# Designing a minibinder for a Burkholderiales cupin protein

The target is an (S)-ureidoglycine aminohydrolase cupin domain-containing protein from Burkholderiales, or possibly one domain of it. Its site spans β-strands bearing hydrophobic and polar side chains, along with neighbouring loops.

Target sequence: MSKLIRIETQDLSRAKSGKPSRPISGNTTYLTLESFTASNDQLSSGVWEATAGSFRSNCAGYVEFCHILEGRCRVVDPDGTSHSFAAGDSFVLPEGFTGHWEVDERVKKVFFIAQTNSSGA

Starting 70-residue minibinder: SSLSEEEELEAFAQSALEVLKQNGGNESNYAAFAAFYQAAVEAMKKGGKKNVIFDDDPAAEEKREKLKKQ

Here is the predicted structure of the unmutated complex.
Amino acid sequence: MSKLIRIETQDLSRAKSGKPSRPISGNTTYLTLESFTASNDQLSSGVWEATAGSFRSNCAGYVEFCHILEGRCRVVDPDGTSHSFAAGDSFVLPEGFTGHWEVDERVKKVFFIAQTNSSGA
Amino acid sequence: SSLSEEEELEAFAQSALEVLKQNGGNESNYAAFAAFYQAAVEAMKKGGKKNVIFDDDPAAEEKREKLKKQ
């Protein structure tokens, strides 16, 4: 029987910081605290917090579930369609997603990621 | 203490459902998670484990640099 794994969302003192590899504007910085990995790192989850700014996304080889806890952001499809999210909203970034993020107010999310064996055709 | 991939995925899902429950999750949140869970199940059936570098990973640039040197 599987045991519940708590996802730490408040204490980010152990989080690692980073910057997007493909920035667009602003000086977005991340804090990421990975709380759970399984299946030889095929599955991972944790909390991520980002300062305002925008950056490109490329979900090559993974699918991601996002649940926004705080802040406001937009995620923009490759065709330019914009989707707004705030606290309480959930969405999925499908494998191969190549849109971008626009973080409007410092955003905090819980993420759940599963690696796929597809990186595109 | 080795769990099957299905047992590990179930534990992973229970953690997500607990987060949603603690934050007042609604039917839209659960529907989004169900779509994710279906995709994750399909990925595990295909045996899809790779050296994937996530955009959310703060060490992503360092990992990409290591792969270039291989």

Nothing here is measured in a laboratory: every structure is predicted, and every effect is judged by computation. Each step applies one or more swaps to the parent sequence, the best design so far. Target residues are labelled as such; all others belong to the binder.

## The loop after helix 2 and the helical face

Q: What does Asp56→Asn do in the loop after helix 2?

A: The design ranks higher and becomes the parent sequence. Aspartate only grazes target Thr32 and Trp48. Asparagine rests against target Trp48, hydrogen-bonds to target Glu64 and Lys109, and gains a backbone hydrogen bond to target Thr32. A neutral amide probably suits the nearby glutamate better than another negative charge.

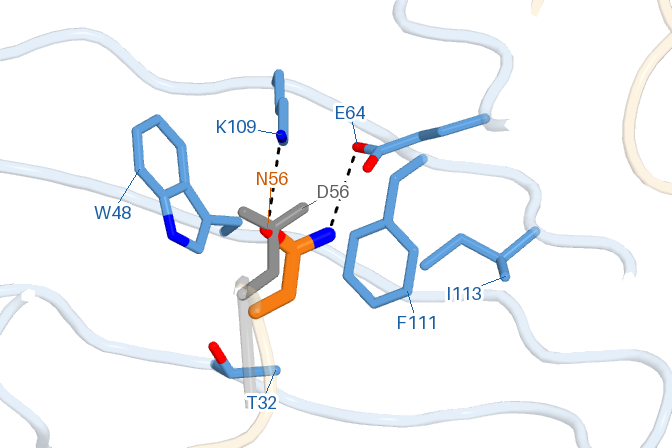
Asp56→Asn, with the old side chain gray, the new one orange, and target residues including Thr32, Trp48, Glu64 and Lys109 blue. The close-ups each come from a single predicted structure, whose polar contacts are dashed; the text follows the consensus of the predictions, so the two can differ.

Q: How does Phe12→Gly/Asn23→Thr/Asp55→Pro fare?

A: Computed binding drops sharply. Glycine in helix 1 gives up the ring's packing against target Phe36, Leu43 and Phe112. In the loops, Thr23 loosens contact with target Leu69, and Pro55 forfeits a salt bridge to target Arg22. The binder shifts, and no single swap can be blamed.

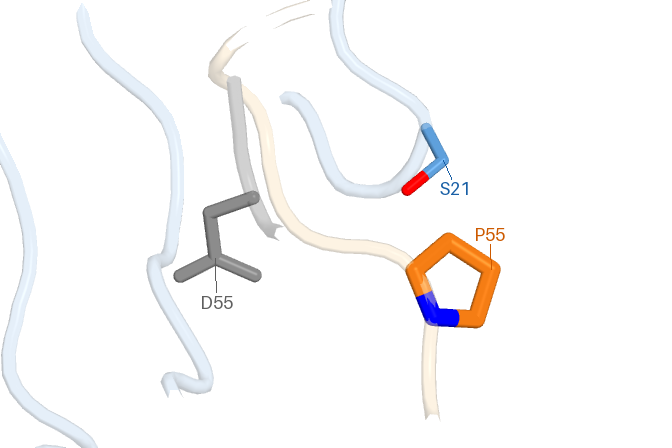
Asp55→Pro near target Ser21, with the old binder overlaid on the new pose.

Q: What follows from Asn29→Ser in helix 2?

A: Computed binding goes up, and the swap is kept. Serine retains the hydrogen bond to target Ser90 but loses one to the backbone of target Gly88. Asn23 gains a backbone hydrogen bond to target His67, so the smaller side chain may let the neighbouring loop settle.

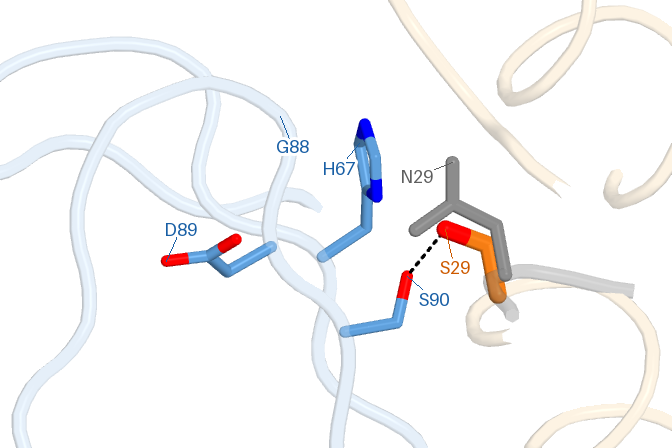
Asn29→Ser beside target His67, Gly88, Asp89 and Ser90.

Q: Where does Phe12→Arg/Glu18→Met/Met44→Glu rank?

A: Far lower. In helix 1, Arg12 still lies against target Phe36 and Leu43 but no longer target Phe112, while Met18 gains packing with target Leu4. In helix 2, Glu44 loses methionine's packing with target Ser39 and Gln42. Placing a charge in a hydrophobic patch is one plausible cost.

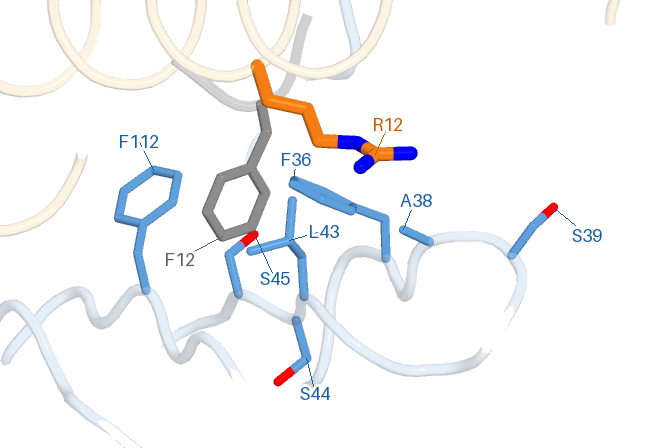
Phe12→Arg among target Phe36, Leu43, Ser44 and Phe112.

Q: What is the effect of Gln22→Glu in helix 1?

A: The ranking is about level, so the parent sequence stays. Glutamine has no lasting target contact, whereas glutamate forms a salt bridge with target Arg6. Competition from water may leave that pairing worth little.

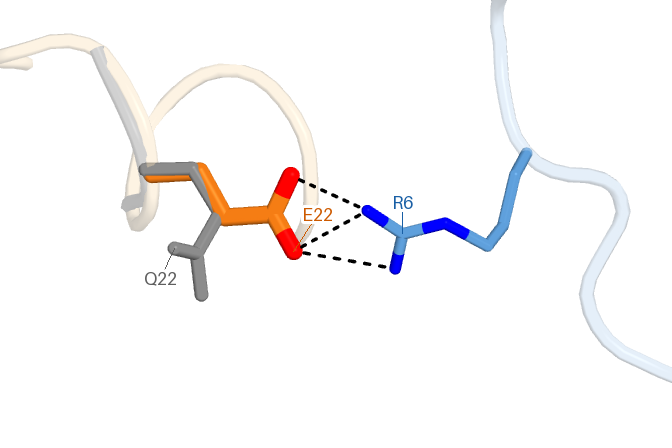
Gln22→Glu beside target Arg6.

Q: What happens with Glu8→Phe/Ala11→Phe/Phe33→Met?

A: This step ranks far lower. Both new rings in helix 1 meet target Phe36, but Glu8's hydrogen bonds to target Ser39 disappear, and Phe12 loses target Phe36 and Leu43. Met33 in helix 2 keeps contact with target Phe65. The added rings seem to displace existing packing.

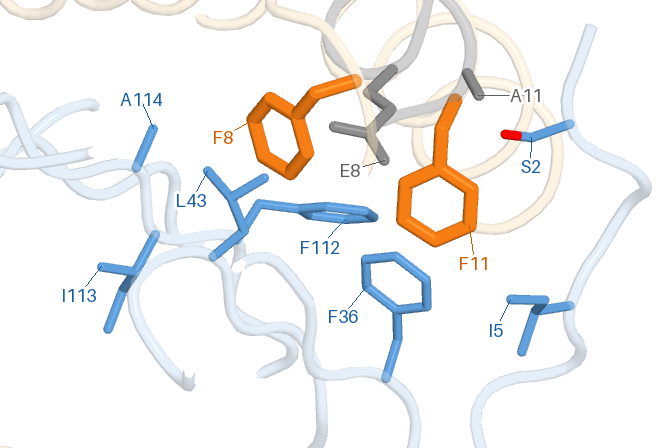
Glu8→Phe/Ala11→Phe near target Ile5, Phe36, Leu43 and Phe112, with the old binder overlaid on the new pose.

## The end of helix 2 and the adjoining loop

Q: How does Met44→Leu in helix 2 compare?

A: Computed binding is essentially unchanged, and methionine stays. Leucine keeps the packing with target Gln42 but not with target Ser39, suggesting that the latter adds little here.

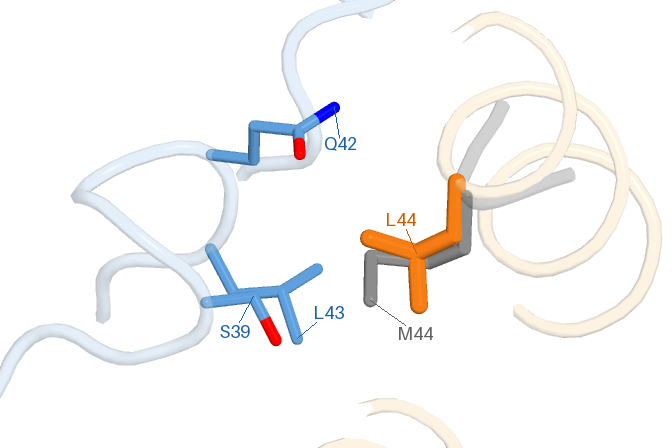
Met44→Leu beside target Ser39, Gln42 and Leu43.

Q: What comes of Ala39→Ile/Gly48→Pro/Phe54→Lys?

A: It ranks higher, and all three swaps carry forward. Ile39 in helix 2 sits against target Val63, which alanine hardly reaches. In the loop, Pro48 only skims the target, as glycine does. Lys54 preserves packing with target Tyr62 and Ile113 while adding a salt bridge to target Glu34 and a hydrogen bond to target Ser44, although Asn56 loses several contacts. Lysine's long stem and charged tip plausibly suit this mixed surface, but its contribution is not isolated.

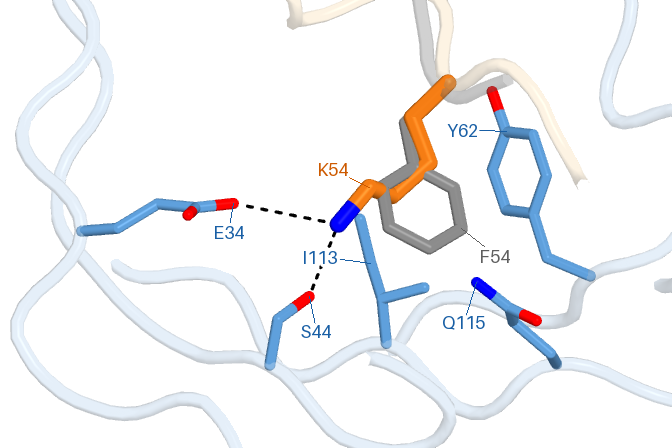
Phe54→Lys among target Glu34, Ser44, Tyr62 and Ile113.

Q: How does the design respond to Asp57→Val in the loop?

A: Computed binding goes down. A backbone hydrogen bond to target Tyr30 gives way to packing against target Tyr62. The binder moves and Lys54 loses its links to target Glu34 and Ser44, which may outweigh the new contact.

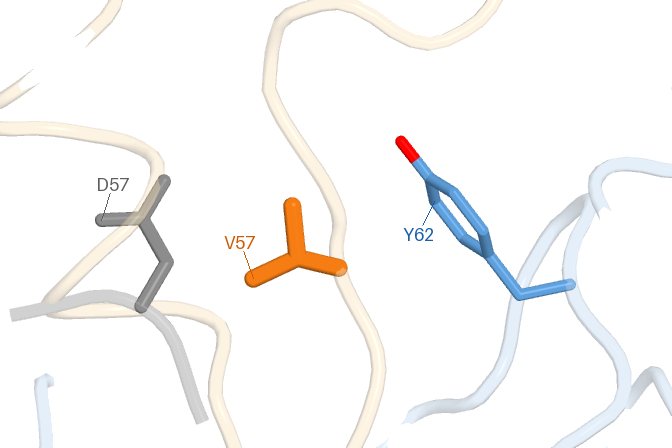
Asp57→Val near target Tyr62, with the old binder overlaid on the new pose.

Q: Where does Ala43→Gly/Lys49→Asn place?

A: It ranks higher and becomes the parent sequence. Gly43 in helix 2 gives up packing with target Thr116. In the loop, Asn49 trades lysine's packing along target Gln115 to Asn117 for backbone-mediated hydrogen bonds with target Gln115 and Ser118. These may secure the loop, though either swap could supply the gain.

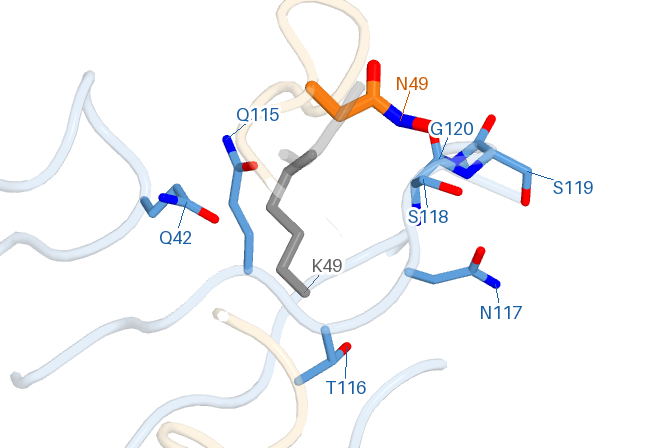
Lys49→Asn beside target Gln115, Thr116, Asn117 and Ser118.

Q: What does Gly47→Asn do in the same loop?

A: The design ranks lower. Glycine brushes target Gln42 and Gln115, while asparagine finds no stable partner. Lys54's salt bridge to target Glu34 also disappears, so the loop may need glycine's flexibility.

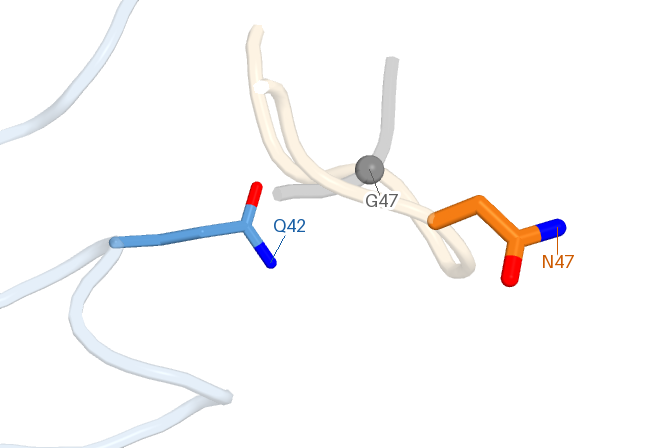
Gly47→Asn near target Gln42.

## Contacts along the helices

Q: What is the result of Glu8→Tyr/Leu20→Tyr/Gly24→Leu?

A: Computed binding falls steeply. In helix 1, Tyr8 keeps contact with target Ala38 but lacks the hydrogen bonds to target Ser39, and Tyr20 loses target Phe65 and His67. Leu24 in the following loop lacks even glycine's faint contacts. The extra bulk may unseat the helix.

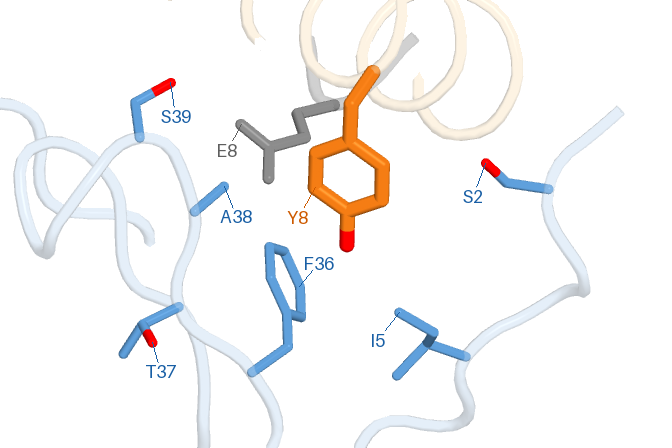
Glu8→Tyr near target Phe36, Ala38 and Ser39.

Q: How does Glu5→Lys in helix 1 fare?

A: It ranks about the same and is not kept. Either side chain only brushes target Ser39 and Gln42, which probably explains why reversing the charge matters little.

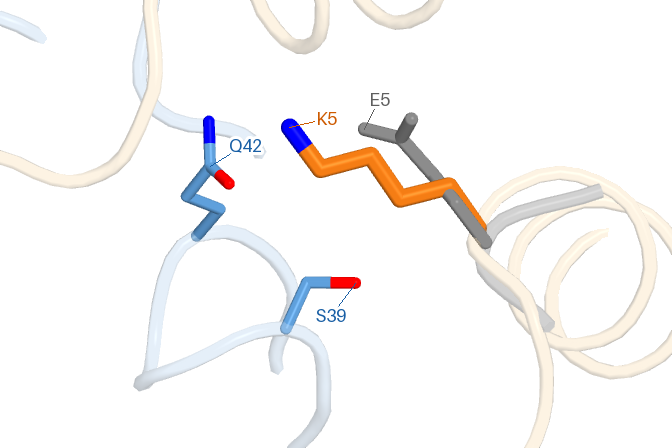
Glu5→Lys near target Ser39 and Gln42.

Q: What follows from Leu20→Ser in helix 1?

A: The design ranks far lower. Leucine lies against target Phe65 and His67, while serine reaches only the histidine. Since tyrosine here meets neither, the position appears to need a medium-sized hydrophobic side chain.

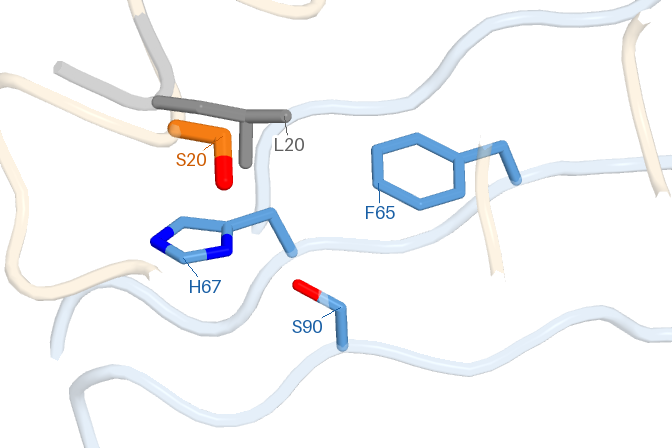
Leu20→Ser beside target Phe65, His67 and Ser90.

Q: What happens with Glu10→Thr/Ala32→Val/Gly43→His?

A: Computed binding goes down. Thr10 in helix 1 still touches target Ser2. In helix 2, Val32 extends its packing from target Phe65 to target Ser90 and Phe91, and His43 hydrogen-bonds to the backbone of target Thr116. However, Ile39 loses target Val63 and Lys54 loses target Glu34, suggesting that the added bulk disturbs the fit elsewhere.

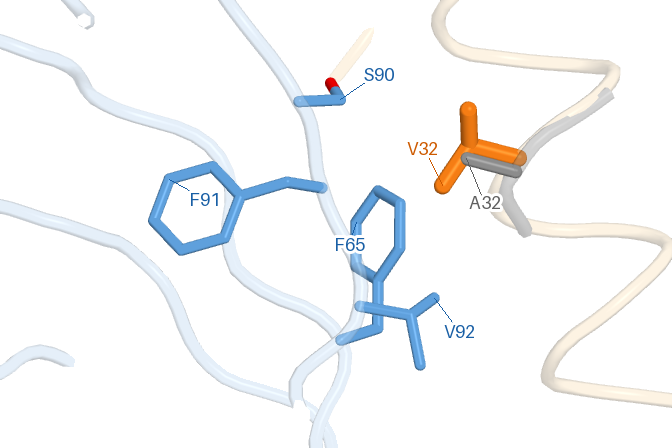
Ala32→Val among target Phe65, Ser90, Phe91 and Val92.

Q: Where does Arg64→Val in helix 3 rank?

A: Lower than the parent sequence. Arginine hydrogen-bonds to target Ser21 despite lying near the like charge of target Arg22. Valine scarcely reaches that serine, and Glu61 also loses its hydrogen bond to it. These bonds apparently outweigh the repulsion.

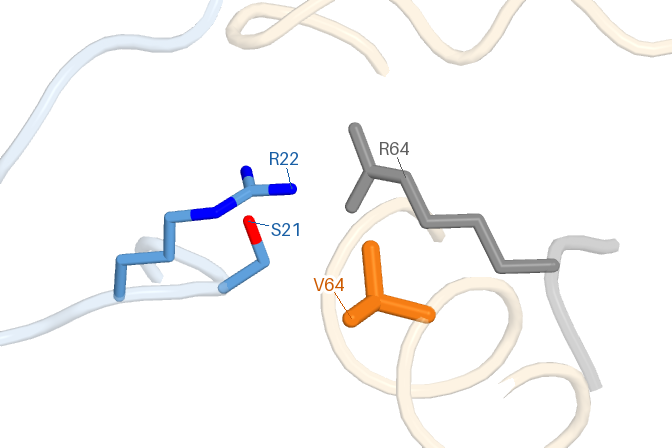
Arg64→Val beside target Ser21 and Arg22.

## The whole interface

The best design carries Asn29→Ser/Ala39→Ile/Ala43→Gly/Gly48→Pro/Lys49→Asn/Phe54→Lys/Asp56→Asn. It ranks far higher than the start, and its interface is predicted with confidence.

Final sequence: SSLSEEEELEAFAQSALEVLKQNGGNESSYAAFAAFYQIAVEGMKKGPNKNVIKDNDPAAEEKREKLKKQ

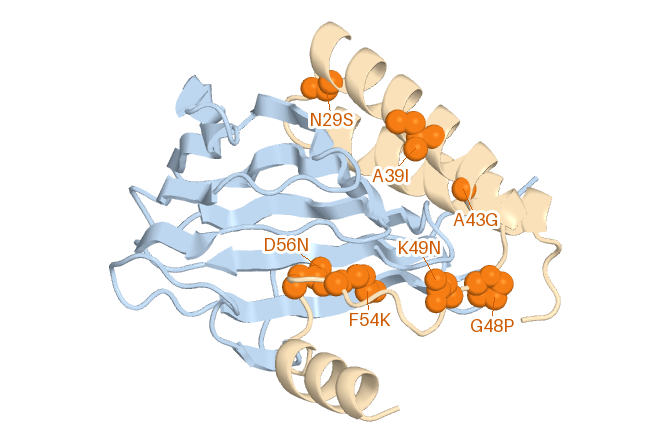
The final complex, with the target pale blue, the binder pale orange, and side chains that differ from the start as orange spheres.

The predictions favor a hydrophobic helical face: Phe12 against target Phe36, Leu43 and Phe112, and Leu20 against target Phe65 and His67. Of these two, only Leu20 is tested alone. The binder's own Phe36 also packs broadly, though it is never swapped.

Around this core, they favor matched polar groups: Glu8 at target Ser39, a small hydroxyl at binder position 29, neutral amides at 49 and 56, Lys54 at target Glu34, Asp55 at target Arg22, and Arg64 at target Ser21. Support for positions 8, 49, 54 and 55 comes from combined swaps.

They disfavor serine at binder position 20, asparagine at 47, and valine at 57 or 64. Combined steps also argue against removing Phe12's ring or crowding helix 1 with further aromatic side chains.